A methionine, set on a helix between a glutamate and an aspartate, marks this site on the nucleoid-associated protein TherJR_1762 from Bacillota. The binder is an antibody Fv, with heavy (HC) and light (LC) chains each numbered sequentially.

Target: MEDQLSNLLAQAQKLQAEITRLQEEMKTKTVEVSVDGGTVRVIATGGQYIKDIFIDPNFIHPANAKVIKSLIVEGVNMALDRAKQMAEKEMKKITGGFTMPKIPGMF

Starting design: VH: EVKLEESGGGLVQPGGSMKLSCVASGFLVGFLRMNWVRQSPEKGLDWVAEIGKKNQGSVTHYAESVKGRFTISRDDSKNSVYLQMNNLRPEDTGIYYCTPRLSSIDYWGQGTLVTVSA VL: DVVMTQTPLSLPVSLGDQASISCRSSQSLVYSDGYNYLHWFLQKPGQSPKLLIYKYKNRASGVPERFSGSGSGTDFTLKISRVEAEDLGVYFCSQFLSDPFTFGGGTKLEIK

In silico complex, binder last:
Amino acid sequence: MEDQLSNLLAQAQKLQAEITRLQEEMKTKTVEVSVDGGTVRVIATGGQYIKDIFIDPNFIHPANAKVIKSLIVEGVNMALDRAKQMAEKEMKKITGGFTMPKIPGMF
Amino acid sequence: EVKLEESGGGLVQPGGSMKLSCVASGFLVGFLRMNWVRQSPEKGLDWVAEIGKKNQGSVTHYAESVKGRFTISRDDSKNSVYLQMNNLRPEDTGIYYCTPRLSSIDYWGQGTLVTVSA
Amino acid sequence: DVVMTQTPLSLPVSLGDQASISCRSSQSLVYSDGYNYLHWFLQKPGQSPKLLIYKYKNRASGVPERFSGSGSGTDFTLKISRVEAEDLGVYFCSQFLSDPFTFGGGTKLEIK
């Protein structure tokens, strides 16, 4: 009884440590999305940060401000979603496909 | 504010001609792929024509049902897109909308009604 | 051309009901970037179409959270968790992946 509980706790701690290591690795891995054929490109990290936004210089004009804003919003949302999917894919490699319990601070 | 205002529709006999206009404000029409889409009770929504971005050569494309009869054009100085419609047929009847090709951005005008009837 | 098939053609509901609208495409709408290029529009009486959902699951600006999109490949669903009077009208799905753009025949959401 006590030995089985101790083994389960050790397994949980090992898995939590691997999750933490993955989260740190994801801070440096990036994804890129392109909107409107390259008018806006957004780079996000696996840590859910936006690294950079590129806007086609030919599109930069005051009359296009609302369109540029909308394309940026689309690009950011897509980049963060794709980065989340990348992190979920890497999590499956660690867990063998099991859904992790909800742990505060995980993804 | 982004606005698109279509105009030029009306009643025309088969074989006739008509020119539609679309005036945009809040963006420059030369920077987006601009399209005409029409709506009828019988066919629903169907794409008609596209004019591409100015910096990509303003390439035009047409639905097979209108190719050779319709011409899309753009006047950057008036920030306007046009659809010249020749040899009109009853199946061309519908509400014509001018809209940019963007997935997350939604700009449609009120449309202009074209009725082709004998 | 990519054929877009919507079901049902008419969906009578009571206010507060959940509503579900299906859209099927004749070809996969998944692009090499991993996104499904399926969009949903609402057309209220006397108005032009208005975007609700872009790239199958993303709500357009100003669209309430009661609208949600799901699906993959060729099968897509629009759900309204609690129908309000302002939601009545005709819903269209469309694909912007392959030229020409094609649209579903529409689903009329109406009060019983």
């Amino acid at each position: 009884m006590e030995d089985q509980l101790s083994n389960l706790l050790a397994q949980a701690q090992k898995l939590q440590a691997e999750i933490t290591r993955l989260q740190e690795e994801m801070k440096t891995k990036t994804v890129e999305v392109s909107v409107d054929g390259g008018t806006v490109r957004v780079i996000a990290t696996g840590g859910q940060y936006i690294k950079d936004i590129f806007i086609d210089p030919n599109f930069i004009h005051p009359a296009n401000a609302k369109v540029i804003k909308s394309l940026i919003v689309e690009g950011v949302n897509m980049a963060l979603d794709r980065a989340k999917q990348m992190a979920e894919k890497e999590m499956k490699k660690i867990t063998g496909g099991f859904t992790m319990p909800k742990i505060p601070g995980m993804f | 504010e982004v606005k698109l205002e279509e105009s030029g529709g009306g009643l025309v006999q088969p074989g006739g001609s008509m020119k539609l206009s679309c005036v945009a404000s809040g963006f420059l029409v030369g920077f987006l792929r601009m399209n005409w889409v029409r709506q009828s009770p019988e066919k629903g929504l169907d794409w008609v024509a596209e004019i591409g971005k100015k910096n990509q050569g303003s390439v035009t494309h047409y639905a097979e049902s209108v190719k050779g009869r319709f011409t899309i054009s753009r006047d950057d100085s008036k920030n306007s897109v046009y659809l010249q419609m020749n040899n009109l047929r009853p199946e061309d009847t519908g509400i014509y909308y001018c809209t940019p090709r963007l997935s997350s951005i939604d700009y449609w005008g009120q449309g202009t009604l074209v009725t082709v009837s004998a | 051309d990519v054929v877009m098939t919507q079901t049902p053609l008419s969906l009578p509901v009571s206010l507060g009901d959940q509503a579900s609208i299906s859209c099927r495409s004749s070809q996969s709408l998944v692009y090499s970037d991993g996104y499904n290029y399926l969009h949903w529009f609402l057309q209220k009486p006397g108005q032009s179409p208005k975007l609700l959902i872009y790239k199958y699951k993303n709500r357009a600006s100003g669209v309430p959270e009661r609208f949600s999109g799901s699906g993959s490949g060729t099968d897509f669903t629009l759900k309204i968790s609690r129908v309000e009077a302002e939601d009545l009208g005709v819903y269209f799905c469309s694909q912007f992946l392959s030229d020409p753009f094609t649209f579903g025949g529409g689903t009329k959401l109406e009060i019983k």

All structures and outcomes come from computation, not experiment. Each round mutates the parent, the best design so far.

## Round 1

What does lysine in place of HC Asn55 do?

Result: The ranking is about level, and the parent stays. Asparagine grazes target Asp56 and Asn58; lysine forms a salt bridge with the first and rests against the second, without evident benefit.

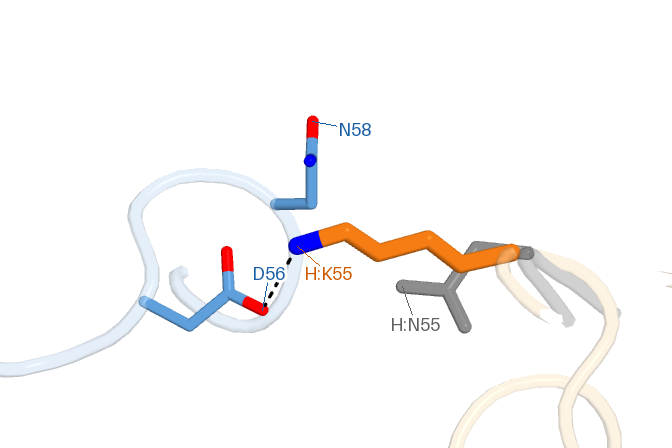
HC Asn55 to lysine near target Asp56 and Asn58, with the old side chain gray, the new orange and the target blue. These views use one predicted model apiece and draw its polar contacts as dashes; a bond that most other predictions lack is treated as absent in the text.

## Round 2

How does asparagine fare in place of HC Lys53?

Result: It ranks lower and is dropped. Lysine makes a salt bridge to target Asp36 and hydrogen bonds to its backbone and to Thr39. The mutant cannot be placed reliably, but a shorter, neutral side chain probably loses that network.

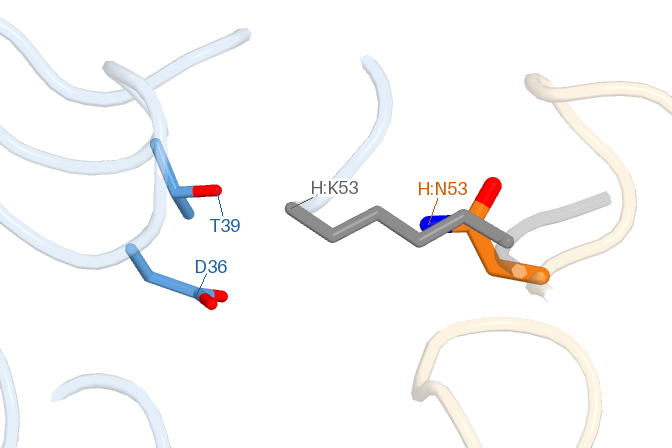
HC Lys53 to asparagine near target Asp36 and Thr39.

## Round 3

What about aspartate, valine and glutamate in place of HC Leu28, Phe31 and Asn55?

Result: The calculation disfavors the set, so the parent stands. Leu28 lies against target His61 and Ala63, and Phe31 against Asn58 and Phe59. The new arrangement is uncertain; lost nonpolar contact or repulsion from target Asp56 could contribute.

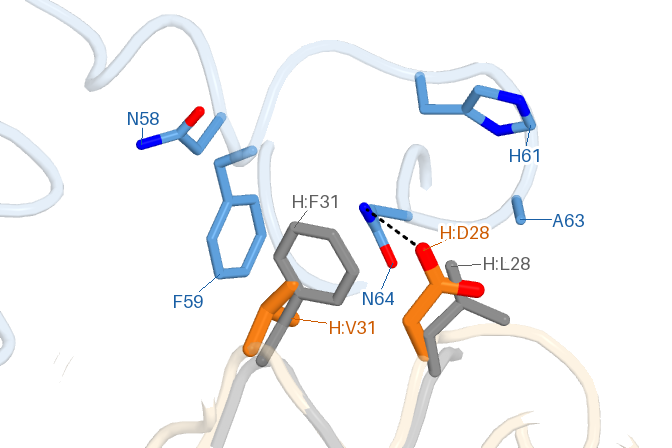
HC Phe31 to valine and Leu28 to aspartate near target Phe59, His61 and Ala63.

## Round 4

How do isoleucine, glutamine and proline fare in place of HC Leu28, Phe31 and Lys53?

Result: This design ranks far lower and is discarded. No dependable model emerges. Proline cannot supply lysine's salt bridge to target Asp36, though any of the mutations may share the blame.

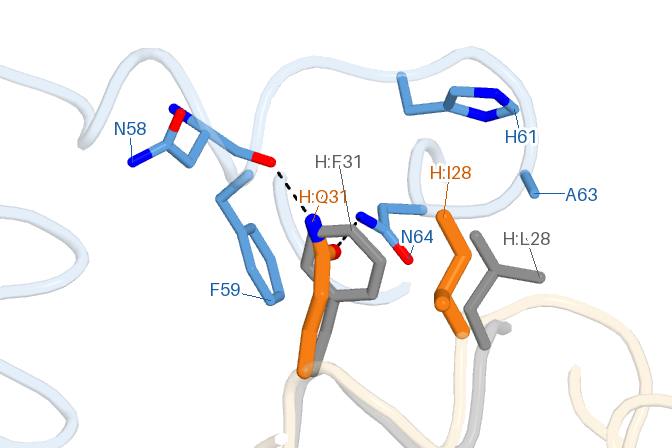
HC Leu28 to isoleucine and Phe31 to glutamine near target Phe59, His61 and Asn64.

## Round 5

What follows from leucine in place of HC Phe31, with isoleucines in place of HC Asn55 and Leu102?

Result: The trio is disfavored and set aside. The original residues touch target Phe59, Asn58 and Asp36, respectively. Their replacements cannot be positioned with confidence, leaving the cause open.

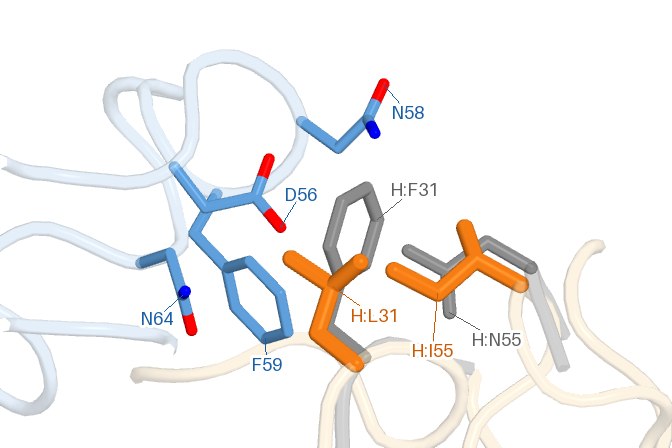
HC Phe31 to leucine and Asn55 to isoleucine near target Asp56, Asn58 and Phe59.

## Round 6

What does serine in place of HC Phe31 do?

Result: It ranks higher and becomes the parent. Serine gives up the ring's contact with target Asn58, still touches Phe59 and adds a hydrogen bond to Asn64. A small hydroxyl side chain seems to suit this partly polar spot.

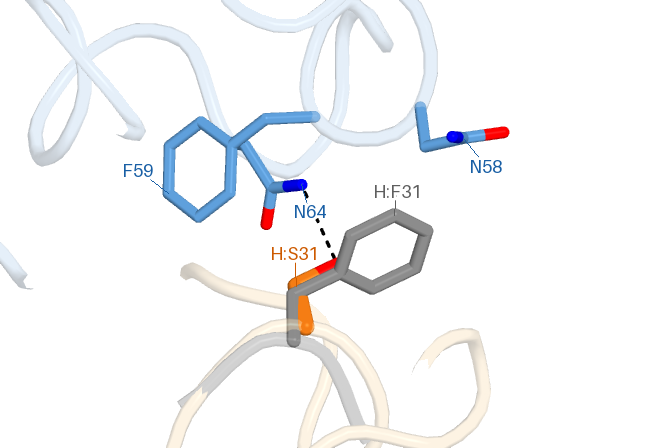
HC Phe31 to serine near target Asn58, Phe59 and Asn64.

## Round 7

What about lysine in place of HC Asn55, with phenylalanines in place of LC Tyr35 and Asn58?

Result: The calculation favors the set, which carries forward. LC Phe58 reaches target Asn77, Met78 and Asp81, where asparagine had no lasting contact. LC Phe35 loses tyrosine's hydrogen bonds but stays against target Met78 and Arg82, while HC Lys55 only brushes target Asn58. Covering the methionine plausibly helps, though no mutation is isolated here.

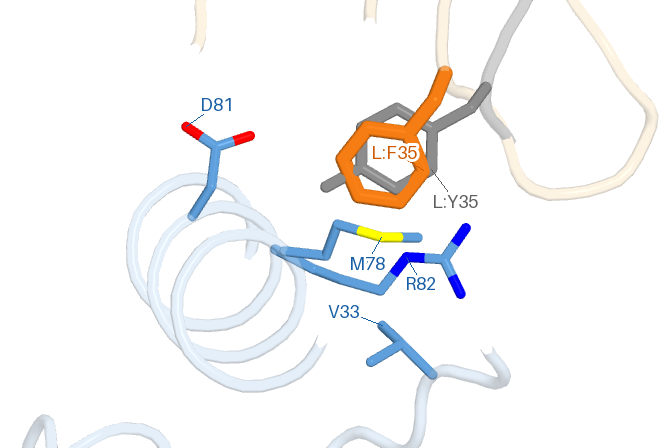
LC Tyr35 to phenylalanine near target Met78, Asp81 and Arg82.

## Round 8

How do tyrosine and arginine fare in place of HC Leu28 and Lys53, with leucine in place of LC Phe35?

Result: The design ranks much lower, and the parent is kept. Tyrosine adds a hydrogen bond to target His61, but arginine loses the one to Thr39, and leucine no longer reaches Arg82. Those losses may outweigh the gain.

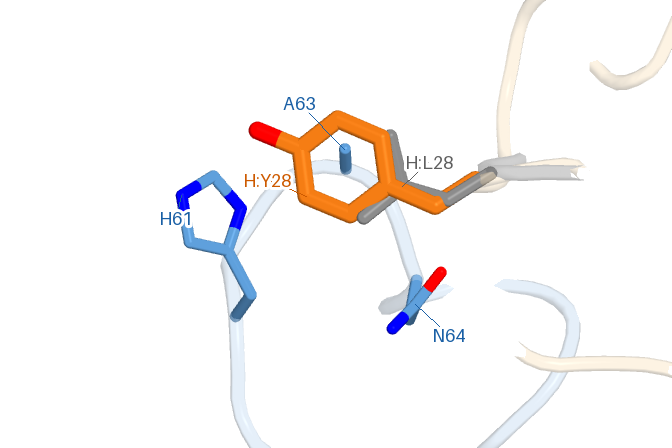
HC Leu28 to tyrosine near target His61, Ala63 and Asn64.

## Round 9

What happens with leucine in place of HC Gly26 and valines in place of HC Leu28 and Leu102?

Result: The ranking hardly moves, so the parent remains. Position 26 still skims target Ala63. Val28 loses Ala63 but keeps the backbone hydrogen bond to target Asn64, and Val102 only grazes Asp36. Some trimming appears tolerable.

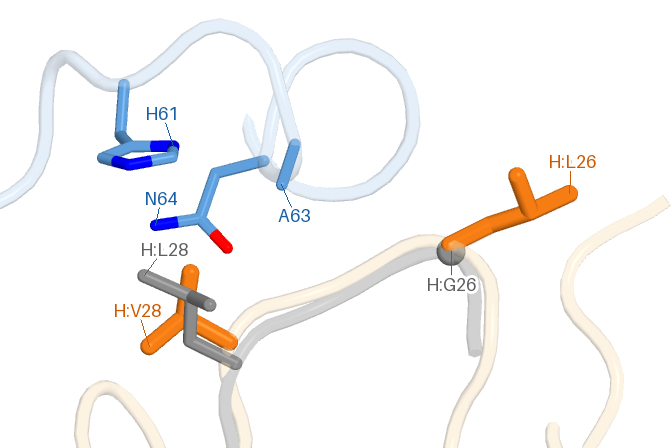
HC Leu28 to valine and Gly26 to leucine near target His61, Ala63 and Asn64.

## Round 10

What about serines in place of HC Gly26 and LC Phe58, with alanine in place of HC Ser31?

Result: The combination is disfavored and dropped. Alanine cannot hydrogen-bond to target Asn64, LC Ser58 leaves the Met78 patch, and HC Phe27 loses its backbone bond to target Ala63. Each loss could matter.

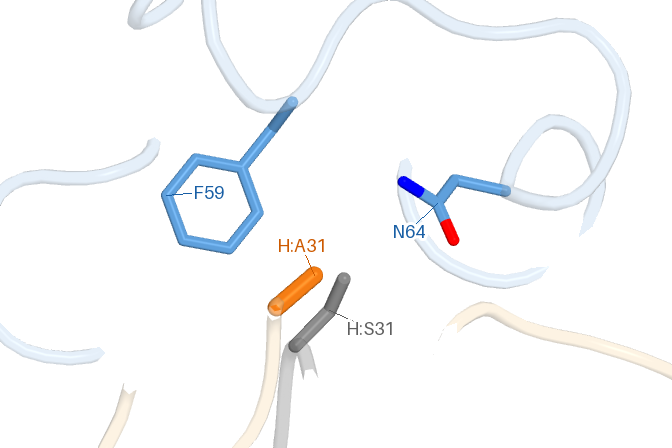
HC Ser31 to alanine near target Phe59 and Asn64.

## Round 11

How does tryptophan fare in place of HC Phe27, with leucines in place of LC Phe35 and Phe58?

Result: The calculation strongly disfavors them, leaving the parent unchanged. The original rings meet target Val67 and Met78. The mutant's placement is unresolved, so crowding by tryptophan and thinner cover from the leucines are only guesses.

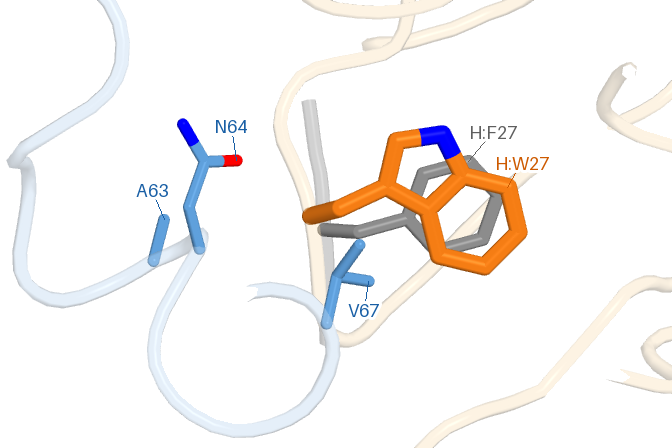
HC Phe27 to tryptophan near target Ala63, Asn64 and Val67.

## Round 12

What follows from aspartate in place of HC Gln56, with leucine and threonine in place of LC Val30 and Phe96?

Result: This version ranks higher and takes over as parent. None of these positions steadily touches the target, before or after. HC Ser103 and the Ser104 backbone gain hydrogen bonds to target Glu74, suggesting an indirect effect.

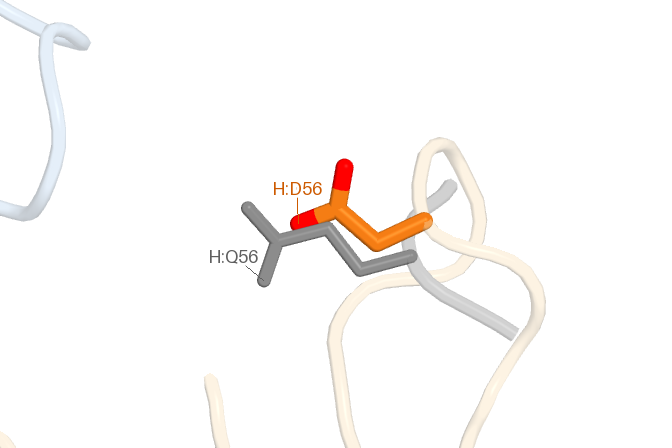
HC Gln56 to aspartate, with no target residue close enough to draw.

## Round 13

What about alanine and serine in place of HC Val29 and Asp106, with leucine in place of LC Asp99?

Result: The calculation shows no real preference, and the parent stays. These positions remain off the interface. Elsewhere, HC Arg33 gains a salt bridge to target Asp36 while HC Ser103 loses its bond to Glu74, among shifts that may cancel.

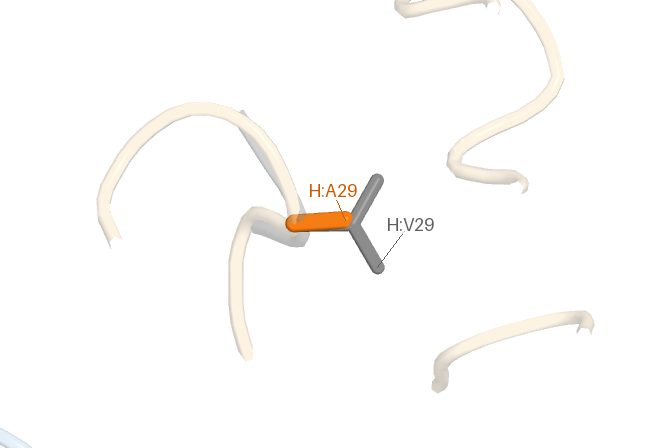
HC Val29 to alanine, with no target residue nearby.

## Round 14

How do lysine, leucine and serine fare in place of HC Arg33, Arg101 and Asp106?

Result: They are favored and carried forward. Only Arg101 even grazed the target, at Asp36, and no replacement holds a contact. HC Ser104 gains a hydrogen bond to the target Ser70 backbone and HC Ile105 meets Leu71, but other contacts vanish, so the gain is not clearly explained.

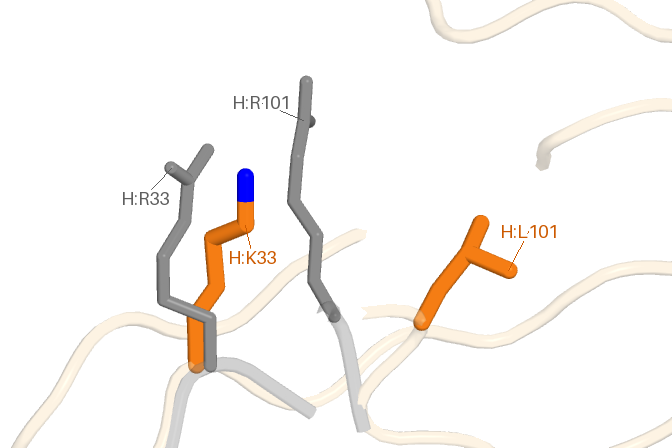
HC Arg101 to leucine and Arg33 to lysine, with no target residue nearby.

## Round 15

What does aspartate in place of HC Phe27 do?

Result: It ranks far lower and is not kept. Phenylalanine's contact with target Val67 and backbone bond to Ala63 disappear, as does HC Leu28's hold on His61, Ala63 and Asn64. The ring probably anchors this loop on a nonpolar surface unsuited to a charge.

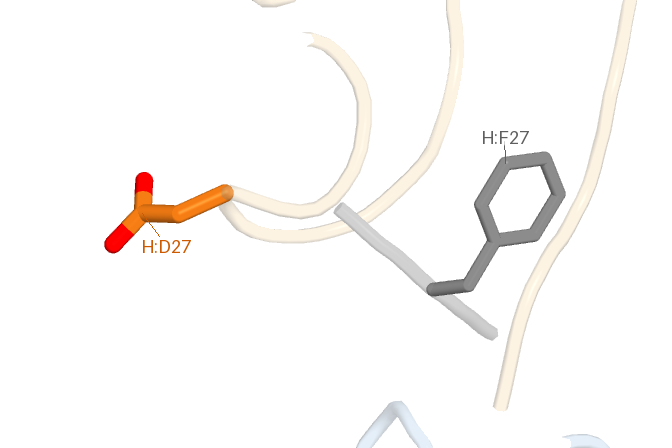
HC Phe27 to aspartate, with the old binder overlaid on the new pose and no target residue nearby.

## The final design

The best design comes from round 14 and ranks far above the start, with a confidently predicted interface: VH: EVKLEESGGGLVQPGGSMKLSCVASGFLVGSLKMNWVRQSPEKGLDWVAEIGKKKDGSVTHYAESVKGRFTISRDDSKNSVYLQMNNLRPEDTGIYYCTPLLSSISYWGQGTLVTVSA VL: DVVMTQTPLSLPVSLGDQASISCRSSQSLLYSDGFNYLHWFLQKPGQSPKLLIYKYKFRASGVPERFSGSGSGTDFTLKISRVEAEDLGVYFCSQTLSDPFTFGGGTKLEIK

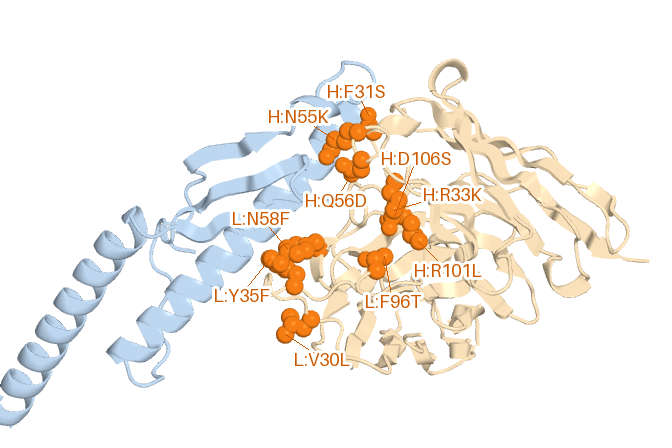
The final complex, target pale blue and binder pale orange, with changed side chains as orange spheres.

What does this target want? The predictions favor an aromatic HC Phe27 against target Val67, a nonpolar neighbor at HC 28 and a small hydrogen-bonding HC Ser31 beside target Asn64. They favor HC Lys53 at target Asp36 and Thr39 and, on evidence from combined mutations, phenylalanines at LC 35 and 58 over target Met78.

The model also pairs target Glu74 with HC Ser103, HC Ser104 and LC Lys55, and target Asp81 with LC Lys57, though these residues are never varied. The calculations argue against aspartate at HC 27, replacing HC Lys53 and, less directly, shrinking the LC rings around the methionine.